# Mutating a nanobody against a DUF768 protein

The target is a DUF768 domain-containing protein from Alphaproteobacteria.

Target sequence: MDVHTTKFITDWTTEHAPPGAVRDRRVEASRLAARLLNHGATKGLEREDIEEAIGADLEFYMFQAISKAMKQHNGMSDRALRDTPRLRGTLHLSI

Starting nanobody, numbered sequentially along the chain: QVQLVESGGGLVQAGDSLRVSCAGSGFTFSDYRMGWFRQAPGKEREFVASIAFTGSTDYADSVRGRFTISRDNAESMMYLQMNSLKPEDTAVYYCAAGDQRPGGIRSGRGDIYWGQGTQVTVSS

Predicted starting complex, target first:
Amino acid sequence: MDVHTTKFITDWTTEHAPPGAVRDRRVEASRLAARLLNHGATKGLEREDIEEAIGADLEFYMFQAISKAMKQHNGMSDRALRDTPRLRGTLHLSI
Amino acid sequence: QVQLVESGGGLVQAGDSLRVSCAGSGFTFSDYRMGWFRQAPGKEREFVASIAFTGSTDYADSVRGRFTISRDNAESMMYLQMNSLKPEDTAVYYCAAGDQRPGGIRSGRGDIYWGQGTQVTVSS
């Protein structure tokens, strides 16, 4: 796959992914995917081009990127999330 | 084993509405991009709509504004609400489930699971 396309997508995603915890990662993944599609269109990239470069479904890729950013920025570990009475549970990406 | 079962097809008149459904089993429904394709006699199977695991929707231009795709992850169901039906919408409608691999459900490439199809016939 085109190295320039892959770098464009990875750099853009790093720059624009929310820097911390988000309320609903699925909603944010959808929003971020839509933003990349709009920006990519100005450079002649279609959804298929983007997904080929990242090797994944675009919304799934964005969900993973948001989850990574949330984990690194949020002062809460997966263990702390499980121990909090708010509904416990390990952050889980079943895909 | 993955199973996709469509239902709700039928004969309607132009201008009518119809809802088709797809029941999924044998996989974690909420993790998959789900979609609808259709095939008219003598034509290739064509993309109609898809819905990502996030809920984001995508439509073919020919149905945008008339068709609405939705999913109920708790019941492992996907739906296609078809409004303002035209004779050109006559086809067998297929439910599809695609994993997160490249090529996606829209292109019809990759590991895509298919239902048996349900007939929709729109008379003038």
């Amino acid at each position: 796959m085109d190295v320039h396309t892959t770098k464009f997508i990875t750099d853009w995603t790093t720059e624009h992914a929310p820097p911390g915890a988000v309320r609903d990662r699925r909603v944010e993944a959808s929003r971020l995917a839509a933003r990349l599609l709009n920006h990519g269109a100005t450079k002649g990239l279609e959804r298929e081009d983007i997904e080929e470069a990242i090797g994944a479904d675009l919304e799934f890729y964005m969900f993973q990127a948001i989850s990574k950013a949330m984990k690194q920025h949020n002062g809460m570990s997966d263990r702390a999330l499980r121990d909090t009475p708010r509904l416990r549970g390990t952050l889980h990406l079943s895909i | 084993q993955v199973q996709l079962v469509e239902s709700g097809g039928g004969l309607v008149q132009a201008g009518d509405s119809l809802r088709v459904s797809c029941a999924g089993s044998g996989f974690t429904f909420s993790d998959y991009r789900m979609g609808w394709f259709r095939q008219a006699p003598g034509k290739e199977r064509e993309f109609v709509a898809s819905i990502a695991f996030t809920g984001s929707t995508d439509y073919a231009d020919s149905v945008r504004g008339r068709f609405t795709i939705s999913r109920d992850n708790a019941e492992s169901m996907m739906y296609l609400q078809m409004n303002s039906l035209k004779p050109e919408d006559t086809a067998v409608y297929y439910c599809a489930a695609g994993d997160q691999r490249p090529g996606g459900i829209r292109s019809g490439r990759g590991d895509i699971y298919w239902g048996q199809g349900t007939q929709v016939t729109v008379s003038s």

All structures and effects on binding described here are computational predictions, not measurements.

## Candidate 1: P102S

P102, in the binder's CDR3, rests against G55 in a target loop. Once P102S is made, the predicted interaction with the target is greatly strengthened, and this candidate becomes the template.

The serine only grazes target G55, so added contact does not explain the gain. Proline restricts the backbone and has no amide hydrogen to donate, and removing it may let CDR3 settle into a more suitable shape.

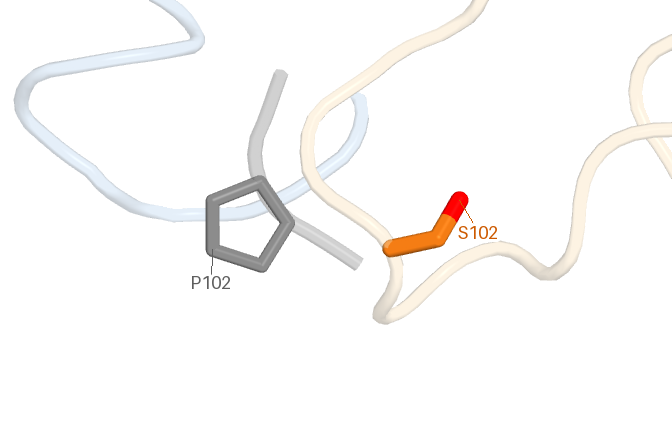
P102S, with the old side chain in gray and the new in orange; target residues, blue in these close-ups, are too distant to be drawn here. In every panel, a dashed line is a polar contact in that particular model; the discussion ignores those that don't recur across predictions.

## Candidate 2: G98R

G98, in the binder's CDR3, makes no lasting contact with the target. With G98R, the binder is predicted to outperform the template, and the mutation is carried forward.

The arginine makes no lasting contact either. Elsewhere, binder Q100 gains packing against target D57, and binder S56 moves its hydrogen bond from target S30 to E59. The benefit seems indirect, perhaps from a stiffer loop or from added positive charge facing an acidic surface.

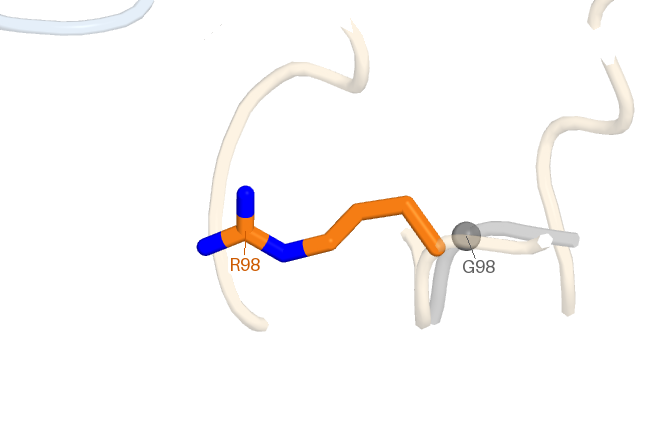
G98R, with no target residue near enough to be drawn.

## Candidate 3: G104H

G104, in CDR3, lightly brushes target E51, A56 and D57. The G104H variant is predicted to bind less well and is dropped.

The histidine packs against target E51 and A56, but the binder shifts, and its Q100 loses a backbone hydrogen bond to target D57. Making room for the ring probably costs more than the new contacts return.

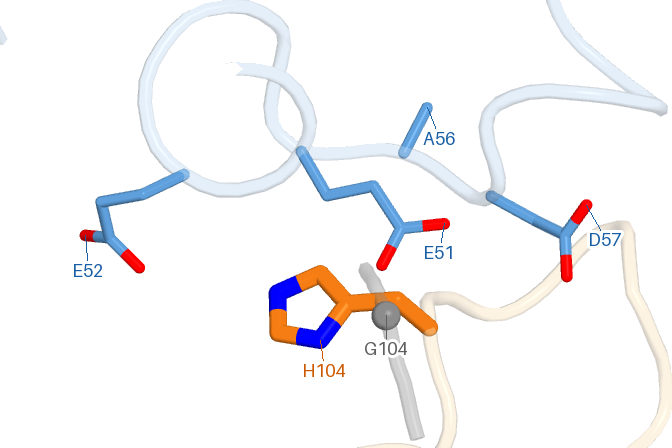
G104H beside target E51, E52, A56 and D57.

## Candidate 4: A52H

A52, in CDR2, sits against target E59. A52H likely makes a poorer binder than the template, according to the prediction.

The histidine contacts target R47 and hydrogen-bonds to D57. However, binder R33 gives up its salt bridges to target D57 and E59 and pairs with E51 instead. The larger side chain appears to displace a neighbor from a better arrangement.

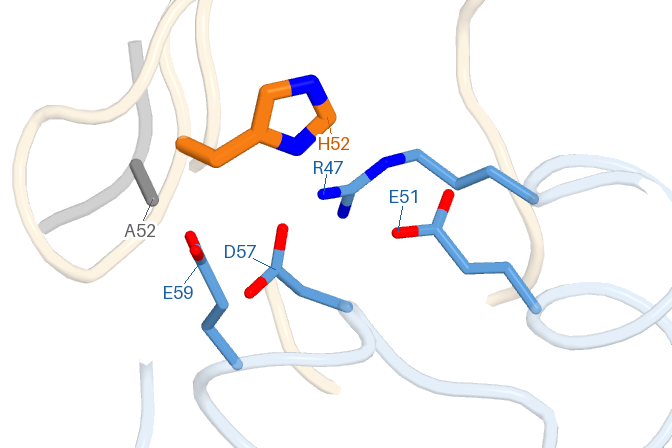
A52H with target R47, E51, D57 and E59.

## Candidate 5: F53L

F53, in CDR2, packs against target R26, E59, F60 and F63. Engineered into the template, F53L is predicted to loosen binding severely.

No reliable bound structure emerges. Leucine is hydrophobic but lacks the broad, flat ring that probably suits a patch formed by phenylalanines and an arginine.

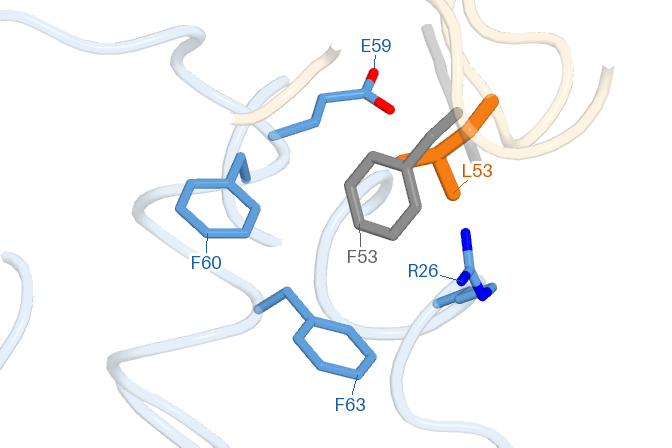
F53L with target R26, E59, F60 and F63.

## Candidate 6: I105K

I105, in CDR3, has only a glancing contact with target E51. Once I105K is made, the modelled interaction is undermined.

The lysine approaches target E48 and E52 without forming a salt bridge. Binder R98 gains salt bridges to target E51 and D57, but binder S56 loses its hold on target E59, and binder Q100 stops packing on target D57. Extra charge pairs evidently need not compensate for a poorer fit elsewhere.

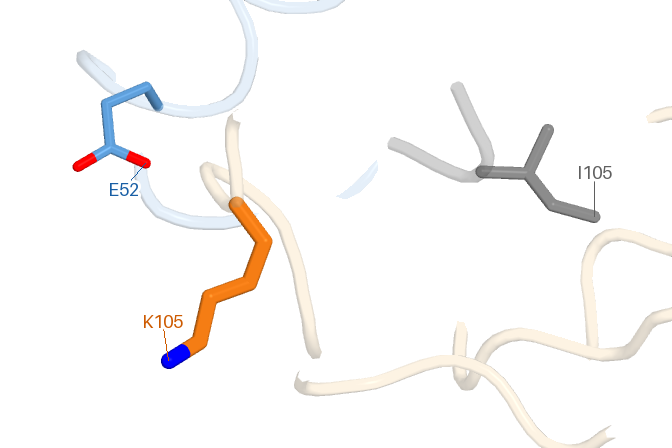
I105K near target E52, with the old binder laid onto the new pose.

## Candidate 7: T54S

T54, in CDR2, packs against target R26 and hydrogen-bonds to target S30. With T54S, the binder is expected to underperform the template by a wide margin.

The complex cannot be modelled with confidence. Serine keeps the hydroxyl, which suggests that threonine's methyl group matters, either for packing or for holding the hydroxyl in position.

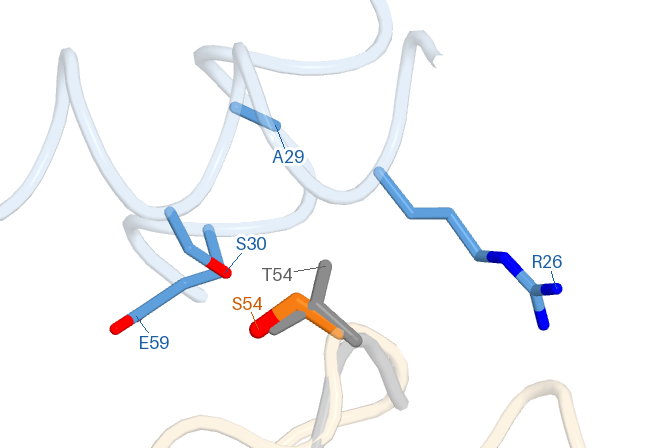
T54S laid onto the template's pose, with target R26, A29, S30 and E59.

## Candidate 8: F53Q

F53Q puts a polar amide in place of the binder ring that lies on target R26, E59, F60 and F63. The variant is dropped, as it is predicted to bind far worse.

It has no dependable pose. Glutamine offers hydrogen bonds but, like leucine, no aromatic face, and it is probably a poor cover for the target's phenylalanines.

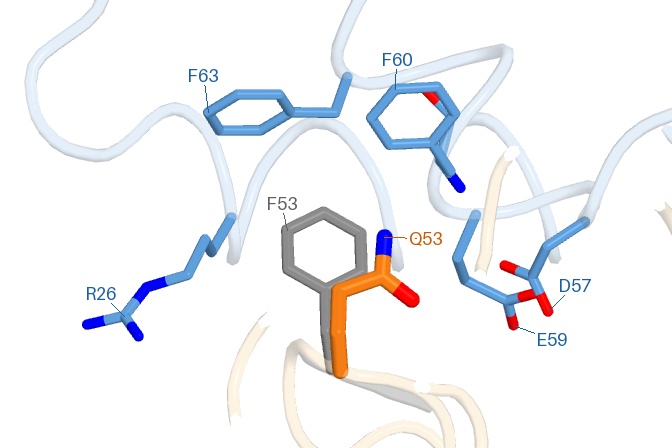
F53Q laid onto the template's pose, with target R26, D57, E59, F60 and F63.

## Candidate 9: A52Y

A52Y replaces the binder methyl group that touches target E59 with a phenol ring. The prediction is a much poorer binder than the template.

The tyrosine hydrogen-bonds to target R47 and E51 and packs against R47, D57 and E59. Yet binder R33 again trades its salt bridge to target E59 for one to E51, and binder S56 no longer packs on E59. Both rings tried here disturb the same pairing, so position 52 probably needs to stay small.

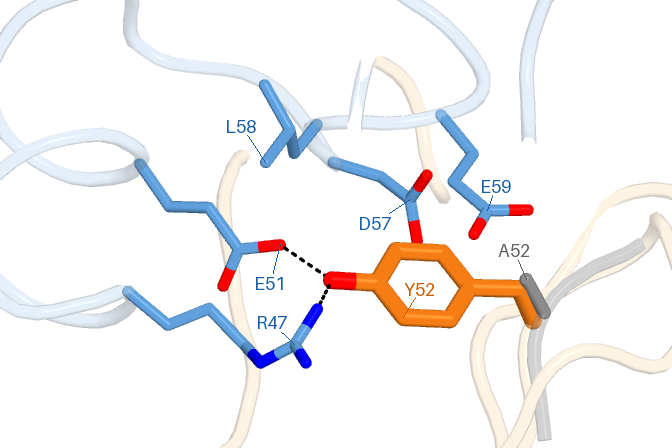
A52Y among target R47, E51, D57, L58 and E59.

## Candidate 10: R33N

R33, in CDR1, forms salt bridges with target D57 and E59, although it also lies near the like charge of target R47. Engineered into the template, R33N sharply loosens predicted binding.

The asparagine hardly reaches target D57, and the binder moves. Its D31 gains a salt bridge to target R26, but its T54 loses the hydrogen bond to target S30 and its Q100 lets go of target D57. Arginine's length and charge appear to anchor the pose.

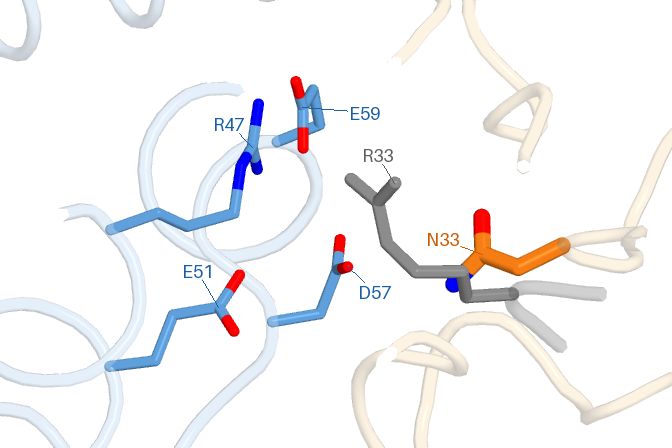
R33N with target R47, E51, D57 and E59.

## Candidate 11: D58N

D58, in CDR2, forms a salt bridge with target R47. Once D58N is made, the computed interaction is badly undermined.

The asparagine keeps only a faint contact with that arginine. Because aspartate and asparagine are nearly the same shape, the lost negative charge is the likely cause.

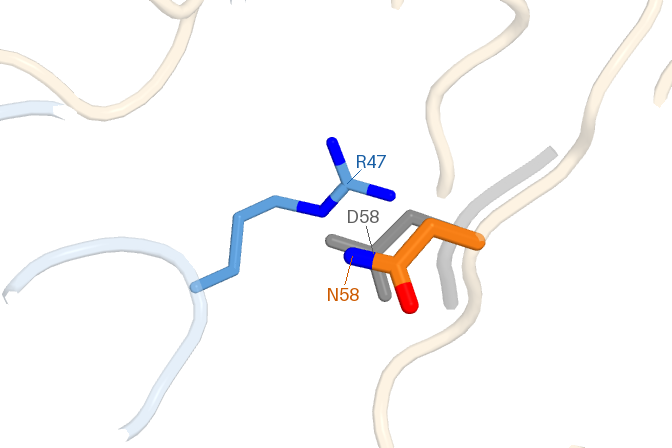
D58N beside target R47.

## Candidate 12: F53M

F53M substitutes a flexible, sulfur-containing chain for the binder ring on target R26, E59, F60 and F63. The binder is predicted to underperform the template.

The methionine makes no persistent target contact, though binder R106 gains packing on target R47. The penalty is milder than with leucine or glutamine, but flexibility does not seem to replace an aromatic surface.

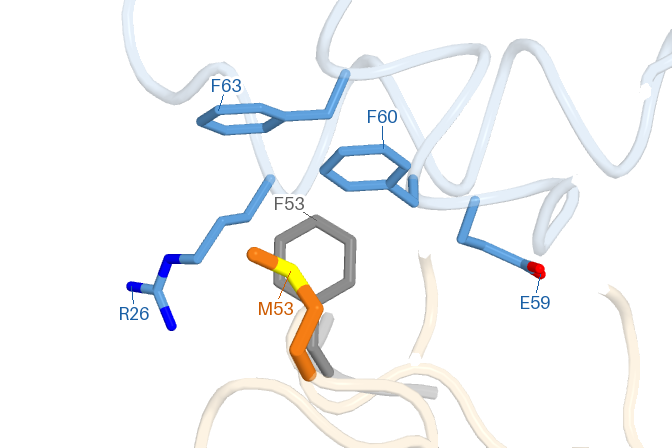
F53M with target R26, E59, F60 and F63.

## Candidate 13: R106P

R106, in CDR3, lies against target E48 and forms a salt bridge with it. The R106P variant is expected to bind far worse and is dropped.

The prediction gives no trustworthy pose. Proline both removes the charge and constrains the backbone, and either change could be responsible.

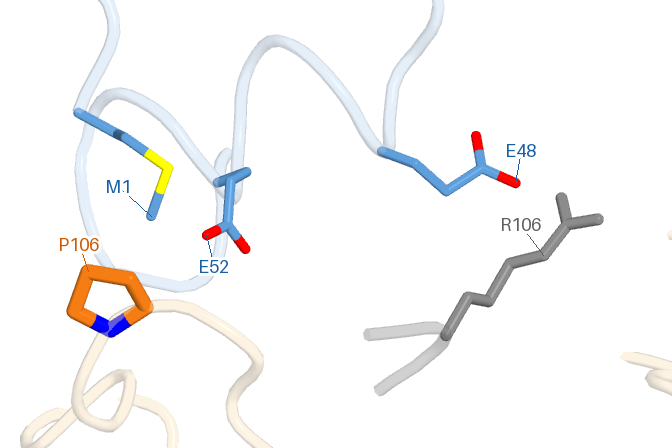
R106P laid onto the template's pose, with target M1, E48 and E52.

## Candidate 14: R33H

R33H exchanges the binder arginine that bridges target D57 and E59 for an imidazole ring. The modelled result is a far poorer binder than the template.

The binder cannot be placed with confidence. Histidine is shorter than arginine and mostly uncharged at neutral pH, so, like asparagine, it probably cannot hold the acidic pair.

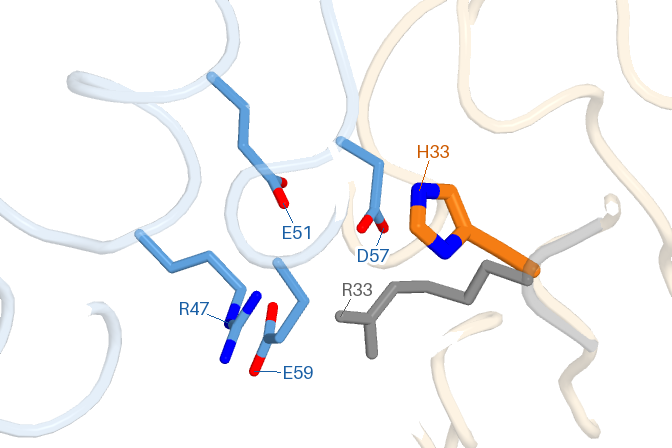
R33H laid onto the template's pose, with target R47, E51, D57 and E59.

## Candidate 15: G103N

G103, in CDR3, skims target G55, A56 and D57. Engineered into the template, G103N roughly preserves predicted binding, and it is not carried forward.

The asparagine packs on target G55. Binder Q100 loses its packing and backbone hydrogen bond to target D57, while binder S102 gains a backbone hydrogen bond to that residue. These exchanges seem to cancel out.

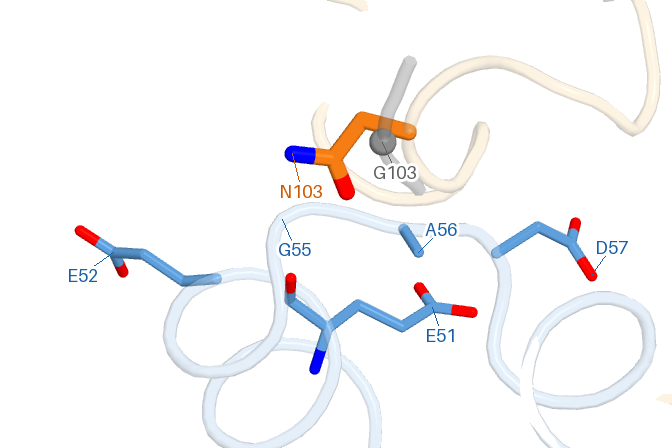
G103N with target E51, E52, G55, A56 and D57.

## Candidate 16: S56T

S56, in CDR2, packs against target E59 and hydrogen-bonds to it. Once S56T is made, the predicted interaction stays about the same, and the template keeps its serine.

The threonine still packs on target E59 but hydrogen-bonds to target S30. Either partner appears to satisfy a small hydroxyl side chain here.

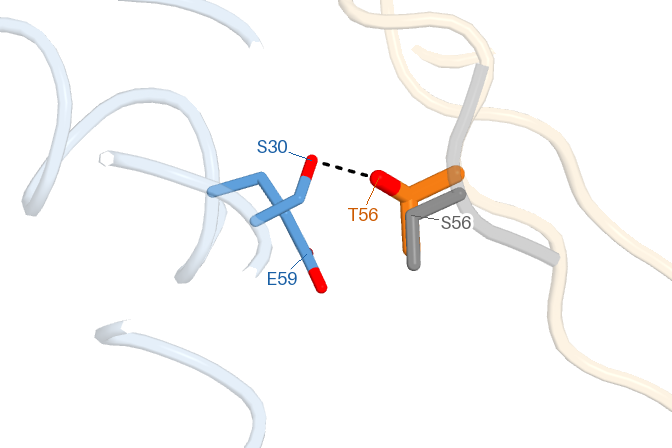
S56T with target S30 and E59.

## Candidate 17: Q100N

Q100, in CDR3, packs against target D57 and F60, and its backbone hydrogen-bonds to the backbone of D57. With Q100N, the binder is predicted to outperform the template, and this candidate takes its place.

The asparagine keeps all of these contacts, and binder R33 gains packing against target D57. The shorter side chain may allow a snugger fit around that aspartate.

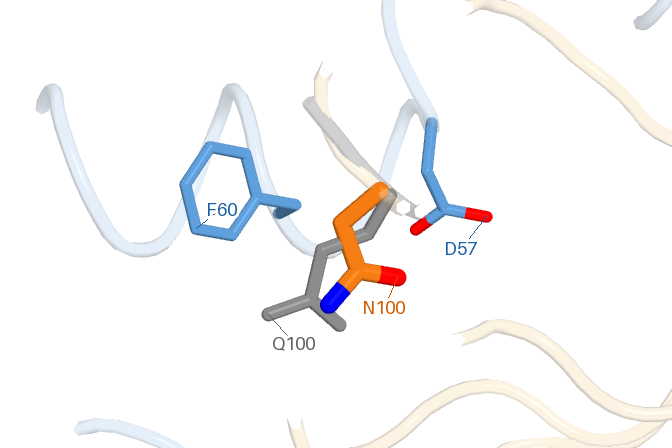
Q100N with target D57 and F60.

## Candidate 18: F53V

In the new template, binder F53 lies against target R26, F60 and F63. The F53V variant is predicted to bind far worse and is dropped.

No convincing complex is obtained. Valine is probably too short to span the patch and, like the other replacements at this position, lacks a ring.

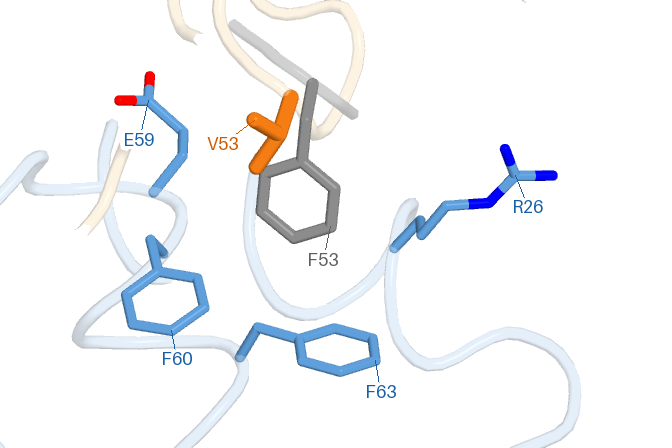
F53V laid onto the template's pose, with target R26, E59, F60 and F63.

## What the target wants from a binder

The best design carries G98R/Q100N/P102S, all in CDR3. It has a confidently modelled interface and is predicted to bind far better than the starting nanobody.

Final sequence: QVQLVESGGGLVQAGDSLRVSCAGSGFTFSDYRMGWFRQAPGKEREFVASIAFTGSTDYADSVRGRFTISRDNAESMMYLQMNSLKPEDTAVYYCAARDNRSGGIRSGRGDIYWGQGTQVTVSS

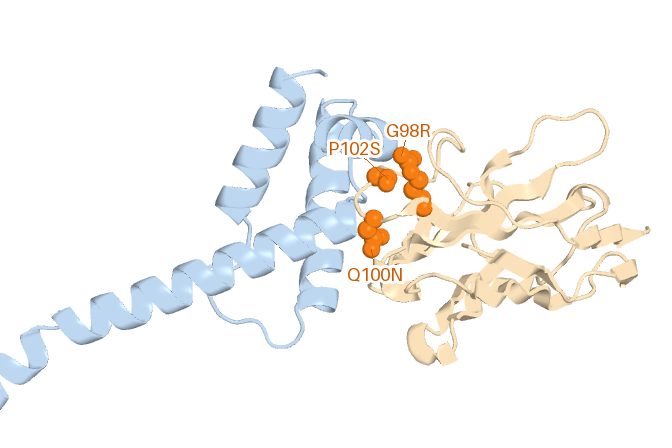
The final complex, with the target in pale blue, the binder in pale orange and the side chains of G98R/Q100N/P102S as orange spheres.

The predictions favor a binder that covers the target's R26, F60 and F63 patch with phenylalanine at position 53. Beside it, binder position 54 needs threonine to pack on target R26 and hydrogen-bond to target S30. They also favor matched charges: binder R33 against target D57 and E59, binder D58 against target R47, and probably binder R106 against target E48.

Near target E59, the models prefer a small binder residue at 52 and accept serine or threonine at 56. In CDR3, they favor asparagine at 100 against target D57 and F60, with serine at 102 and arginine at 98, both of which seem to act indirectly.

The changes to avoid, by these predictions, are losing the ring at 53 or the methyl at 54, removing the paired charges, adding bulk at 52 or 104, and placing lysine at 105 or proline at 106. New contacts are a poor guide on their own, since several candidates gain them while disturbing existing ones and are predicted to bind worse.